# Mutating a nanobody against a UTRA domain-containing protein

The starting design was a nanobody (VHH) modelled against a UTRA domain-containing protein from Pseudonocardiaceae, possibly a single domain of it.

Target sequence: MLTVHQVRLRHEDELMAIPEVVAVTEHENAEMPLIRVFITGRPQRARIPAVLDGYPVEVLIRRKRPF

Starting nanobody: QVQLQESGGGLVQAGGSLTLSCAVSGLPNNSYTMGWFRQAPGKEREFVAAISWLVGSTYYTDSVKGRFTISRDNAKNTVFLQMNSLKPEDTAVYYCAAFGGSLEDDEFDEDDFDYWGQGTQVTVSS

Predicted starting complex, target first:
Amino acid sequence: MLTVHQVRLRHEDELMAIPEVVAVTEHENAEMPLIRVFITGRPQRARIPAVLDGYPVEVLIRRKRPF
Amino acid sequence: QVQLQESGGGLVQAGGSLTLSCAVSGLPNNSYTMGWFRQAPGKEREFVAAISWLVGSTYYTDSVKGRFTISRDNAKNTVFLQMNSLKPEDTAVYYCAAFGGSLEDDEFDEDDFDYWGQGTQVTVSS
């Protein structure tokens, strides 16, 4: 069984190749480990998988703020 | 197609309680954020509360903290807004809204939400 860290390492390069993706991390919450994928823009354009190797994927929208 | 349906609005006396519900269908996965906004006559629509569906984190505007509670029922794809200690200034049309994903900075604005319900009127009499 892969850990969430191993799953992030396994998929990071392919996720980072998606144009809207700016970062990929993992969250090791004891109750729900998950992959975090940070994007610019809208999730429907990026087509990020909802699950990777059994771990949920949380898509977070990174906003640019003036100044 | 995504659909949001609010229910539970009505007339209530100040100090009373009311529970709003929003049924959602058509979202492709559980990685989305649900929110409640409200619009009083002559005012801009303002953020009230939000919940991240996947992780369950909740967020509130300052004026409702301690009085309103947002919650979800994953099995029914329904979000709730429990409104307690209602005041006349809570009078508004309340809108359920949703978007895919979450925000990194947790600063929710109406432009962040892609899908909207029709609204339900809440009227708090003095």

Numbering runs sequentially along each chain, without an antibody scheme. All structures were computed, and effects on binding were estimated from those models rather than measured.

The nanobody laid its CDR3 loop along a target strand, with S102 and E104 forming backbone hydrogen bonds to the target's V59–I61 stretch. Binder F99 and L103 rested against target I61, and E104 against F38. The loop's acidic E104, D105, D112 and D114 formed salt bridges with the target's R62, R65, R63 and R42, respectively. In CDR2, L54 and V55 met target M32, while N29 in CDR1 touched target A50.

Each step was made on, and compared with, the best design so far, called the incumbent.

## Step 1: L54E and F99G

With L54E and F99G, predicted affinity decreased sharply. L54 had lain against the target's M32, P56 and E58, and F99 against I61. The variant could not be placed reliably. Repulsion from target E58 or loss of the aromatic ring could each have contributed.

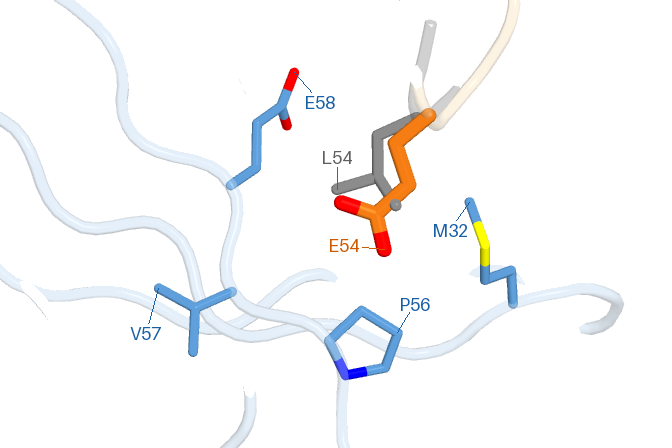
L54E overlaid on the earlier pose near target M32, P56 and E58, with the old side chain gray, the new one orange and target residues blue. Only one of the repeated predictions is pictured each time, with dashes for its possible hydrogen bonds; some don't hold up in repeat predictions, and the text doesn't count them.

## Step 2: G100S, D114S and Y115A

The CDR3 mutations G100S, D114S and Y115A lowered predicted affinity. S100 and F99 settled against target P43, and binder S31 gained a hydrogen bond to the target's V57 backbone. However, position 114 lost its salt bridge to target R42, and position 115 its faint contact with Q44. The losses apparently outweighed the gains.

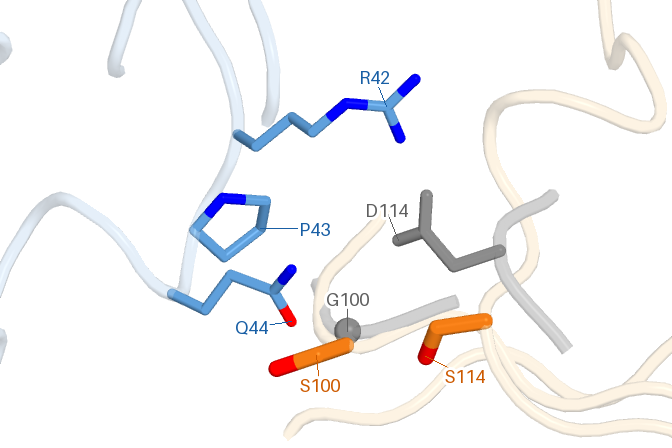
G100S and D114S beside target R42, P43 and Q44.

## Step 3: S31K and D105P

A variant with S31K and D105P was predicted to bind far worse. S31 in CDR1 had grazed target V57, E58 and V59, while D105 had paired with R65. No dependable complex emerged, perhaps because lysine crowded the strand or proline distorted CDR3 while removing a charge.

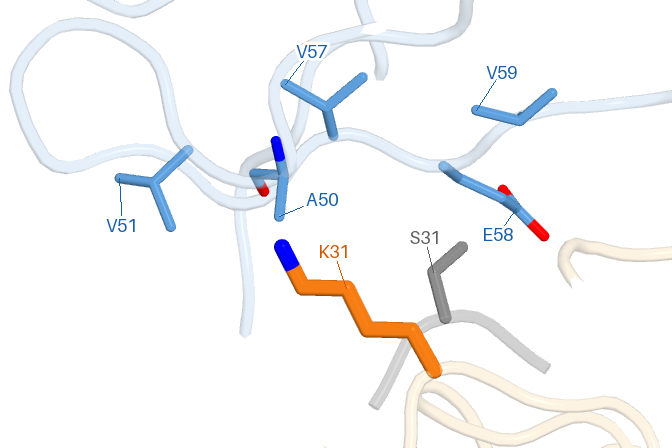
S31K overlaid on the earlier pose near target V57, E58 and V59.

## Step 4: D112E

Predicted affinity decreased with D112E. Glutamate kept the salt bridge to target R63, but the backbone hydrogen bond to R42 disappeared. Since the charge was unchanged, the extra methylene may have shifted the loop.

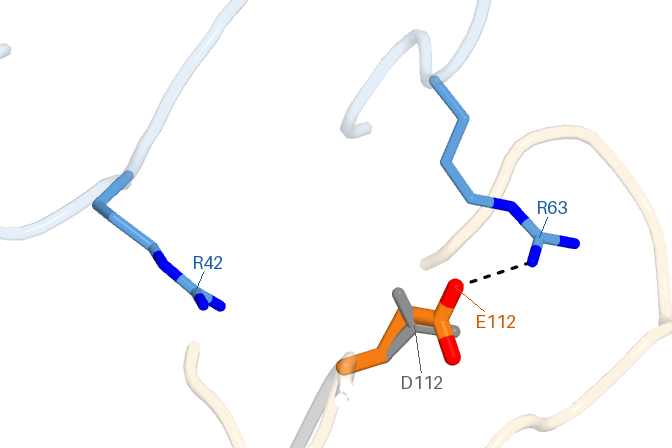
D112E with target R42 and R63.

## Step 5: N29V and E104W

Combining N29V with E104W caused a large decrease in predicted affinity. N29 had touched target A50, while E104 had engaged F38, the I61 backbone and the charge of R62. Tryptophan cannot form that salt bridge, but with two mutations and an uncertain placement, the cause remained unresolved.

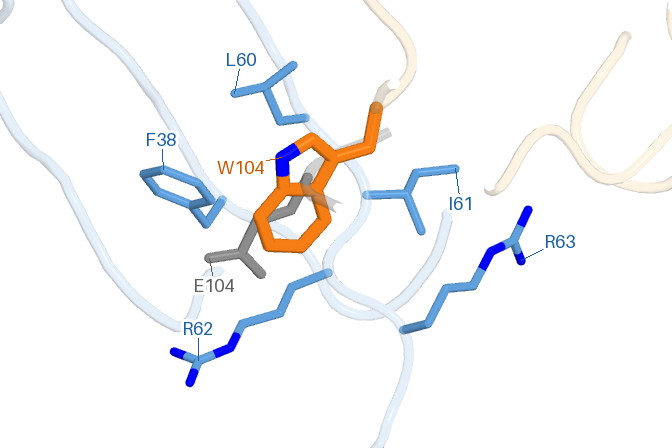
E104W among target F38, I61 and R62.

## Step 6: L103Q

The L103Q variant was predicted to bind worse. Leucine had rested on target I61, whereas glutamine only skimmed I61 and R63. Binder S102 gained contact with target E58, but E104 lost its backbone bond to I61 and its packing against R62. The hydrophobic leucine probably helped hold its neighbour on the strand.

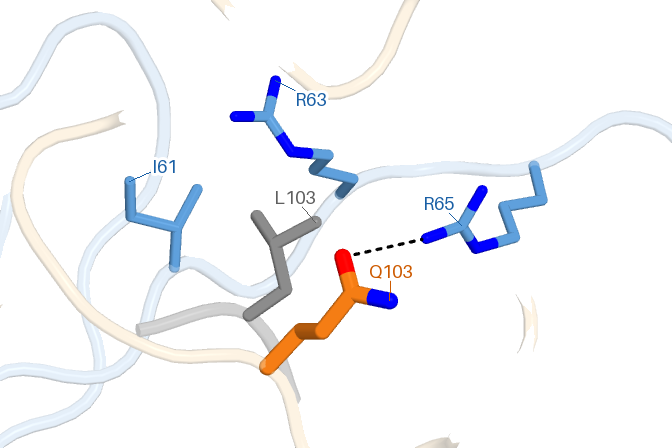
L103Q near target I61, R63 and R65.

## Step 7: S102P

S102P reduced predicted affinity steeply. Serine had paired its backbone with target V59 and I61, and the variant had no trustworthy binding mode. Proline lacks an amide hydrogen and restricts backbone angles, so it likely broke this pairing.

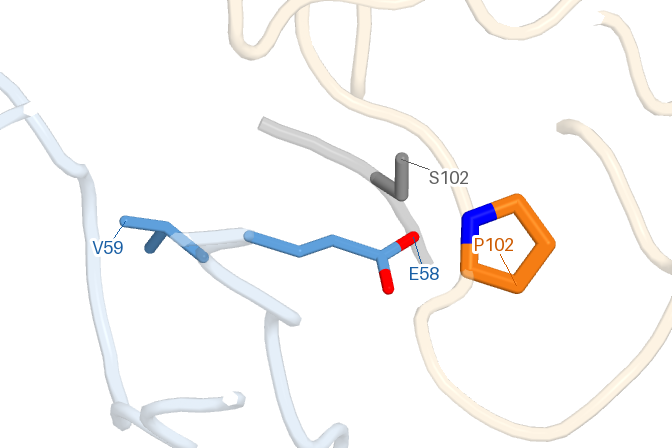
S102P overlaid on the earlier pose beside target E58 and V59.

## Step 8: N29M

With N29M, the nanobody was predicted to bind much worse, and its position on the target became uncertain. Asparagine's modest contact with target A50 did not explain so large an effect.

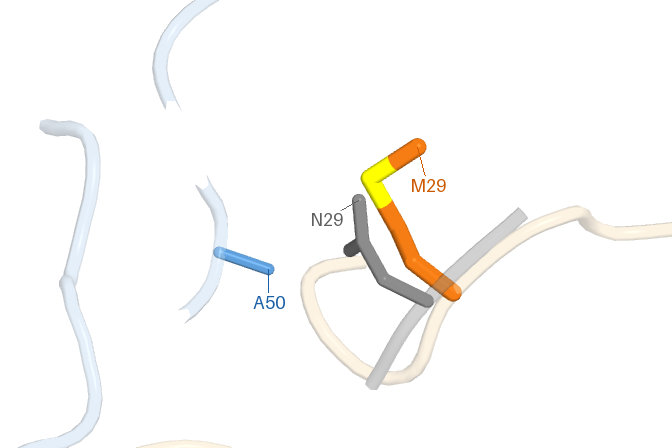
N29M overlaid on the earlier pose next to target A50.

## Step 9: L54A and D105N

L54A and D105N together decreased predicted affinity greatly. Alanine removed most of the side chain that had covered target M32, P56 and E58, and asparagine neutralised the partner of target R65. Either loss might explain why no convincing complex formed.

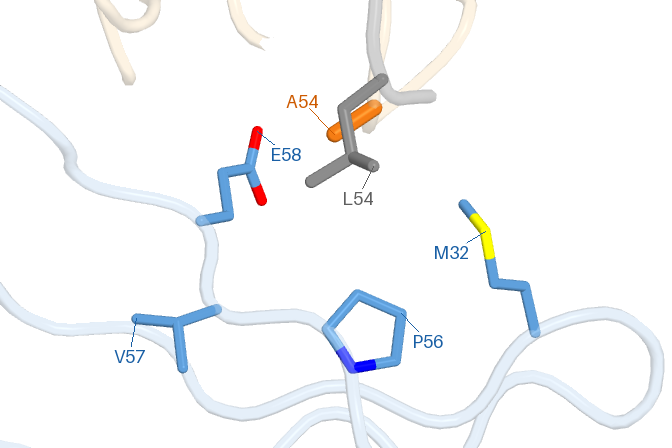
L54A overlaid on the earlier pose by target M32, P56 and E58.

## Step 10: S102K

Predicted affinity increased with S102K. Lysine preserved the backbone bonds to target V59 and I61 and added a salt bridge with E58. That gain seemed to outweigh both its proximity to the positive target R36 and the loosening of binder N29 from target A50. This variant replaced the starting design as the incumbent.

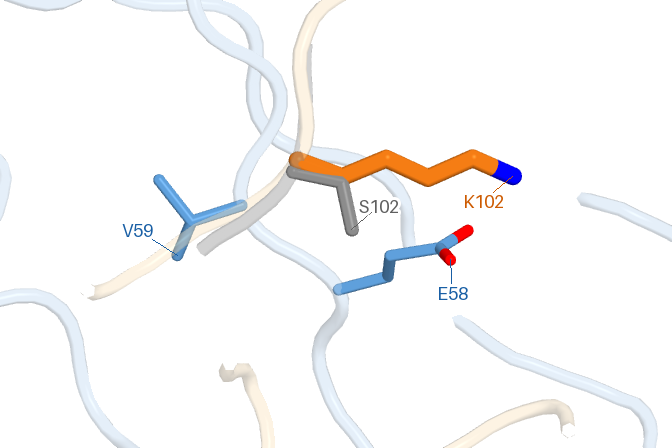
S102K with target E58 and V59.

## Step 11: N29F and E107K

Adding N29F and E107K gave a design predicted to bind far worse. N29 had only brushed target A50, and the backbone of E107 in CDR3 had hydrogen-bonded to R63. The new contacts were uncertain. Reversing a charge near arginine was one plausible cause, and a bulky ring at position 29 another.

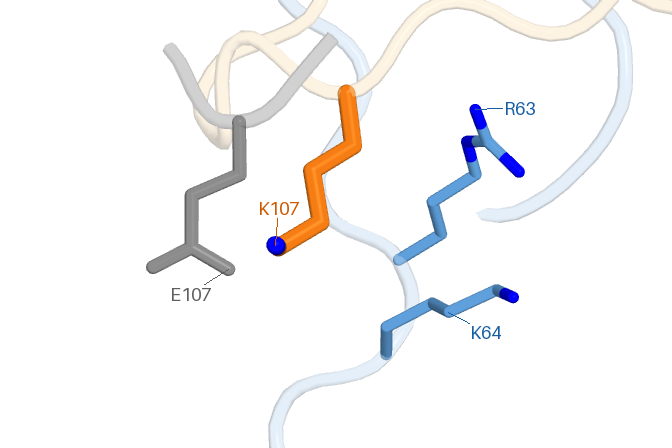
E107K near target R63 and K64.

## Step 12: G101E

G101E brought a steep decrease in predicted affinity. This CDR3 glycine had sat in light contact with target P43, V59 and I61, and the variant found no reliable fit. A charged side chain probably suited such a close, nonpolar site poorly.

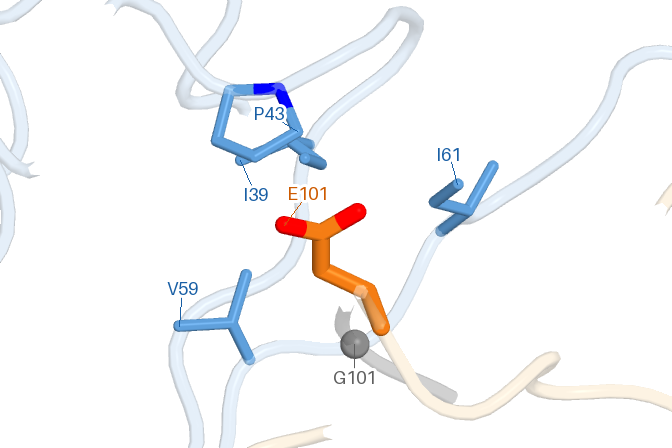
G101E among target I39, P43, V59 and I61.

## Step 13: S31N, G100A and K102V

A variant with S31N, G100A and K102V was predicted to bind better. Where S31 had hydrogen-bonded to the target's V59 backbone, N31 reached the backbones of both V57 and V59 and lay against E58 and V59. A100 made fuller contact with target P43. V102 gave up the salt bridge but removed the positive charge near target R36, nestled against E58 and L60, and kept the backbone pairing, as suits a strand-favouring residue. No mutation could be credited alone, and all three entered the incumbent.

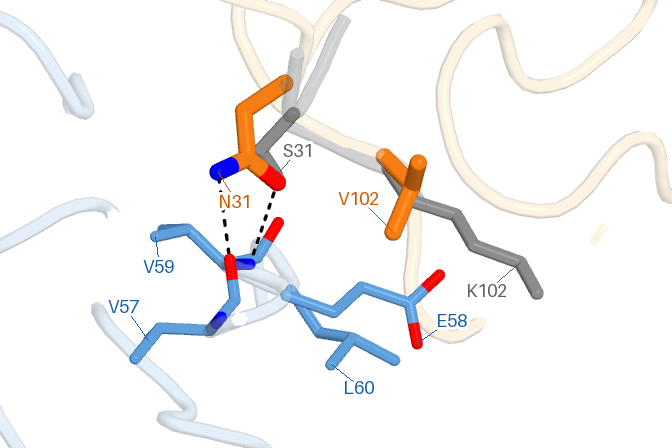
K102V and S31N along target V57, E58, V59 and L60.

## Step 14: A100T and G101S

Predicted affinity fell markedly with A100T and G101S. A100 had leaned on target P43, with G101 close to P43, V59 and I61. Both mutations added bulk and a hydroxyl near nonpolar groups, which may be why the complex could not be modelled with confidence.

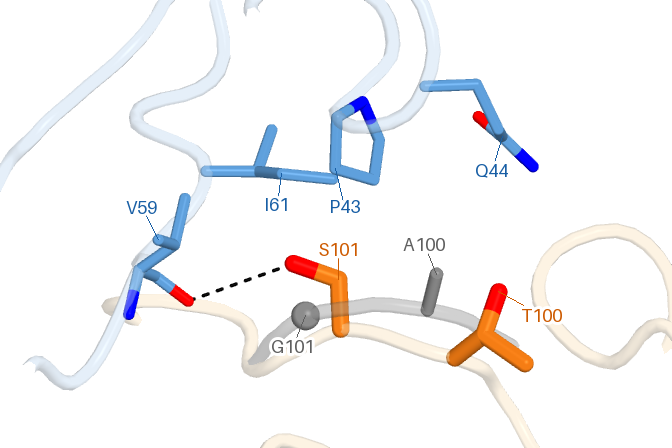
G101S and A100T beside target P43, Q44, V59 and I61.

## Step 15: S52I and V102I

The S52I and V102I variant was predicted to bind much worse. S52 in CDR2 had just reached target E58, while V102 had fitted against E58 and L60. The binding mode became unclear. Either isoleucine might have crowded this region, although valine to isoleucine adds only one carbon.

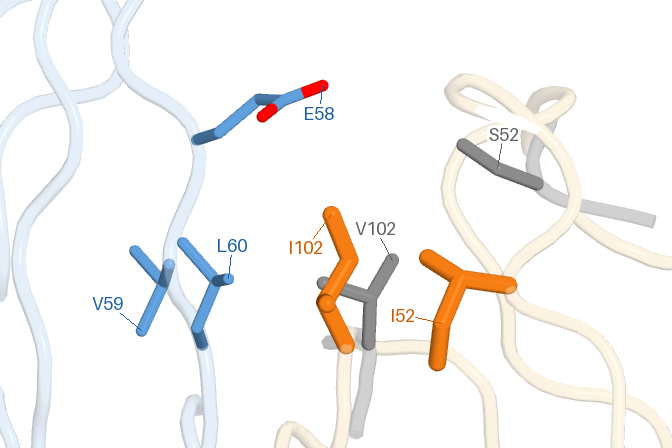
V102I and S52I around target E58, V59 and L60.

## Step 16: D114T

D114T decreased predicted affinity. Aspartate's salt bridge with target R42 vanished, and threonine made no lasting contact in its place. Like step 2, this suggested that a negative charge was useful here.

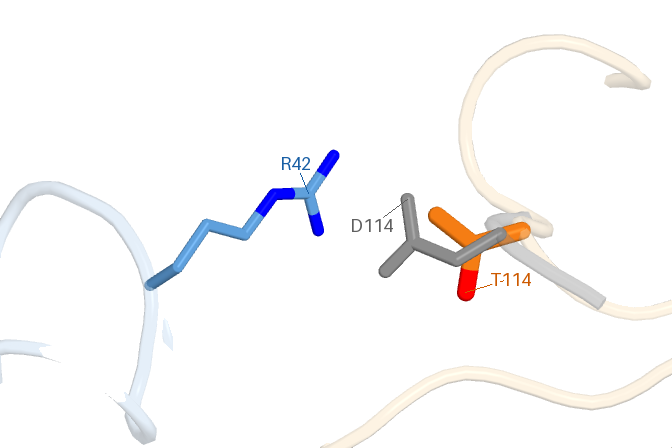
D114T next to target R42.

## Step 17: S52K and A100F

S52K with A100F left predicted affinity far lower. K52 lost serine's slight contact with target E58, while F100 spread across target P43 and Q44. These contacts did not account for the size of the decrease.

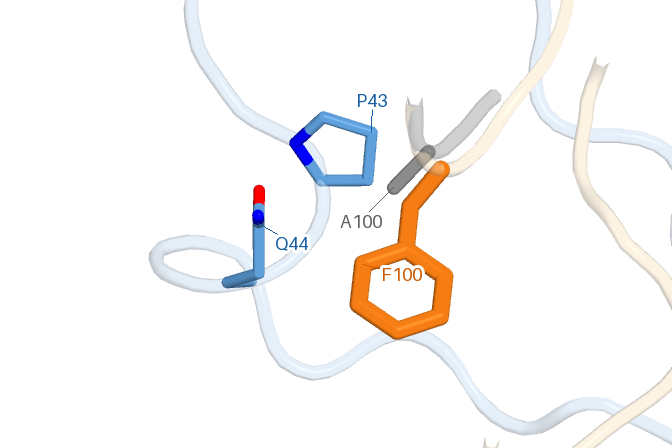
A100F with target P43 and Q44.

## Step 18: D112W and D114E

With D112W and D114E, predicted affinity increased greatly. W112 traded a salt bridge with target R63 for packing against R42, I61 and R63, plus a backbone hydrogen bond to R42. Arginine's long chain and flat end make good surfaces for an aromatic ring, and binder D109 took over the pairing with R63. The longer E114 kept its salt bridge to target R42, lay along that residue and hydrogen-bonded to Q44. Both mutations joined the incumbent.

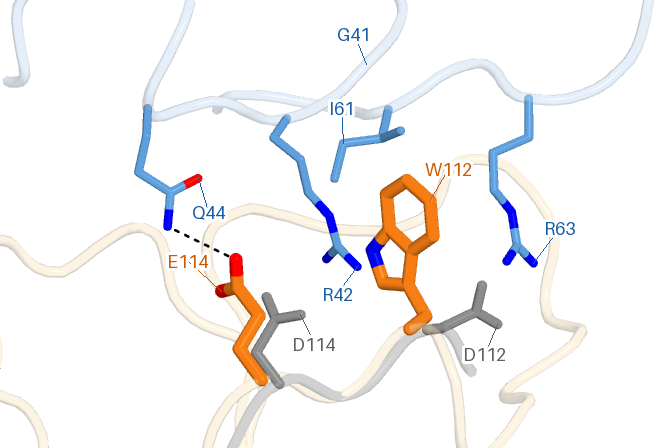
D112W and D114E among target R42, Q44, I61 and R63.

## Step 19: W112D

The reversion W112D was predicted to bind worse. Aspartate made only glancing contact with target R42 and R63, and binder D109 lost its salt bridge to R63. Because E114 stayed in place, this step isolated a contribution from tryptophan, which was retained.

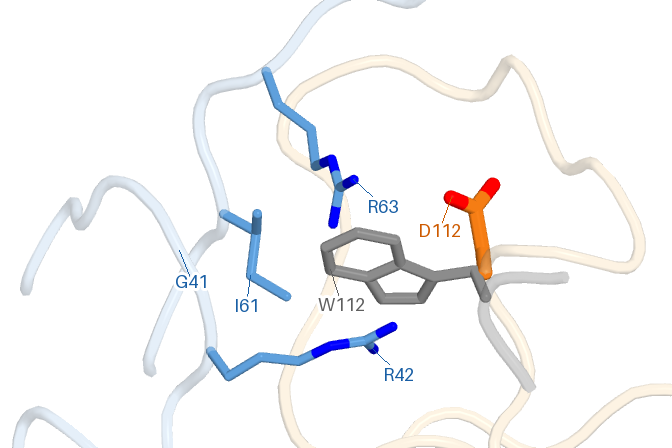
W112D near target R42, I61 and R63.

## The final design

The best design came from step 18 and was predicted to bind far better than the start, with a confidently modelled interface. Its net mutations were S31N, G100A, S102V, D112W and D114E.

Final nanobody: QVQLQESGGGLVQAGGSLTLSCAVSGLPNNNYTMGWFRQAPGKEREFVAAISWLVGSTYYTDSVKGRFTISRDNAKNTVFLQMNSLKPEDTAVYYCAAFAGVLEDDEFDEDWFEYWGQGTQVTVSS

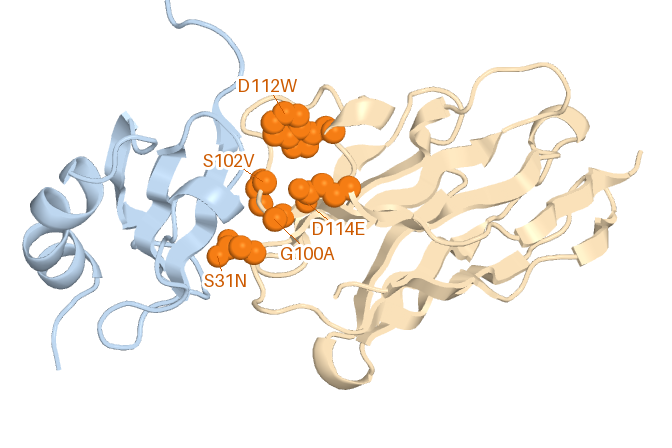
The whole final complex, with the target pale blue, the binder pale orange and side chains that differ from the start as orange spheres.

## What this target wants from a binder

The predictions favoured a CDR3 whose backbone paired with target V59 and I61 through positions 102 and 104. Valine or lysine served at 102, and hydrophobic leucine at 103. Small residues suited the approach to target P43, with alanine at 100 and glycine at 101. Binder N31 added hydrogen bonds to the strand and L54 covered target P56 and E58, though neither position was tested alone.

Around the target's arginines, the models favoured acidic side chains surrounding one aromatic: E104 for R62, D105 and D109 for R63, E114 for R42, and W112 lying against R42, I61 and R63.

Single mutations argued against methionine at binder position 29, glutamate at 101, proline at 102, glutamine at 103, an acid in place of tryptophan at 112 and loss of the charge at 114. Combined mutations suggested, less firmly, avoiding extra bulk at 52 or 100, a small or charged replacement for L54, and removal of the acids at 104, 105 and 107.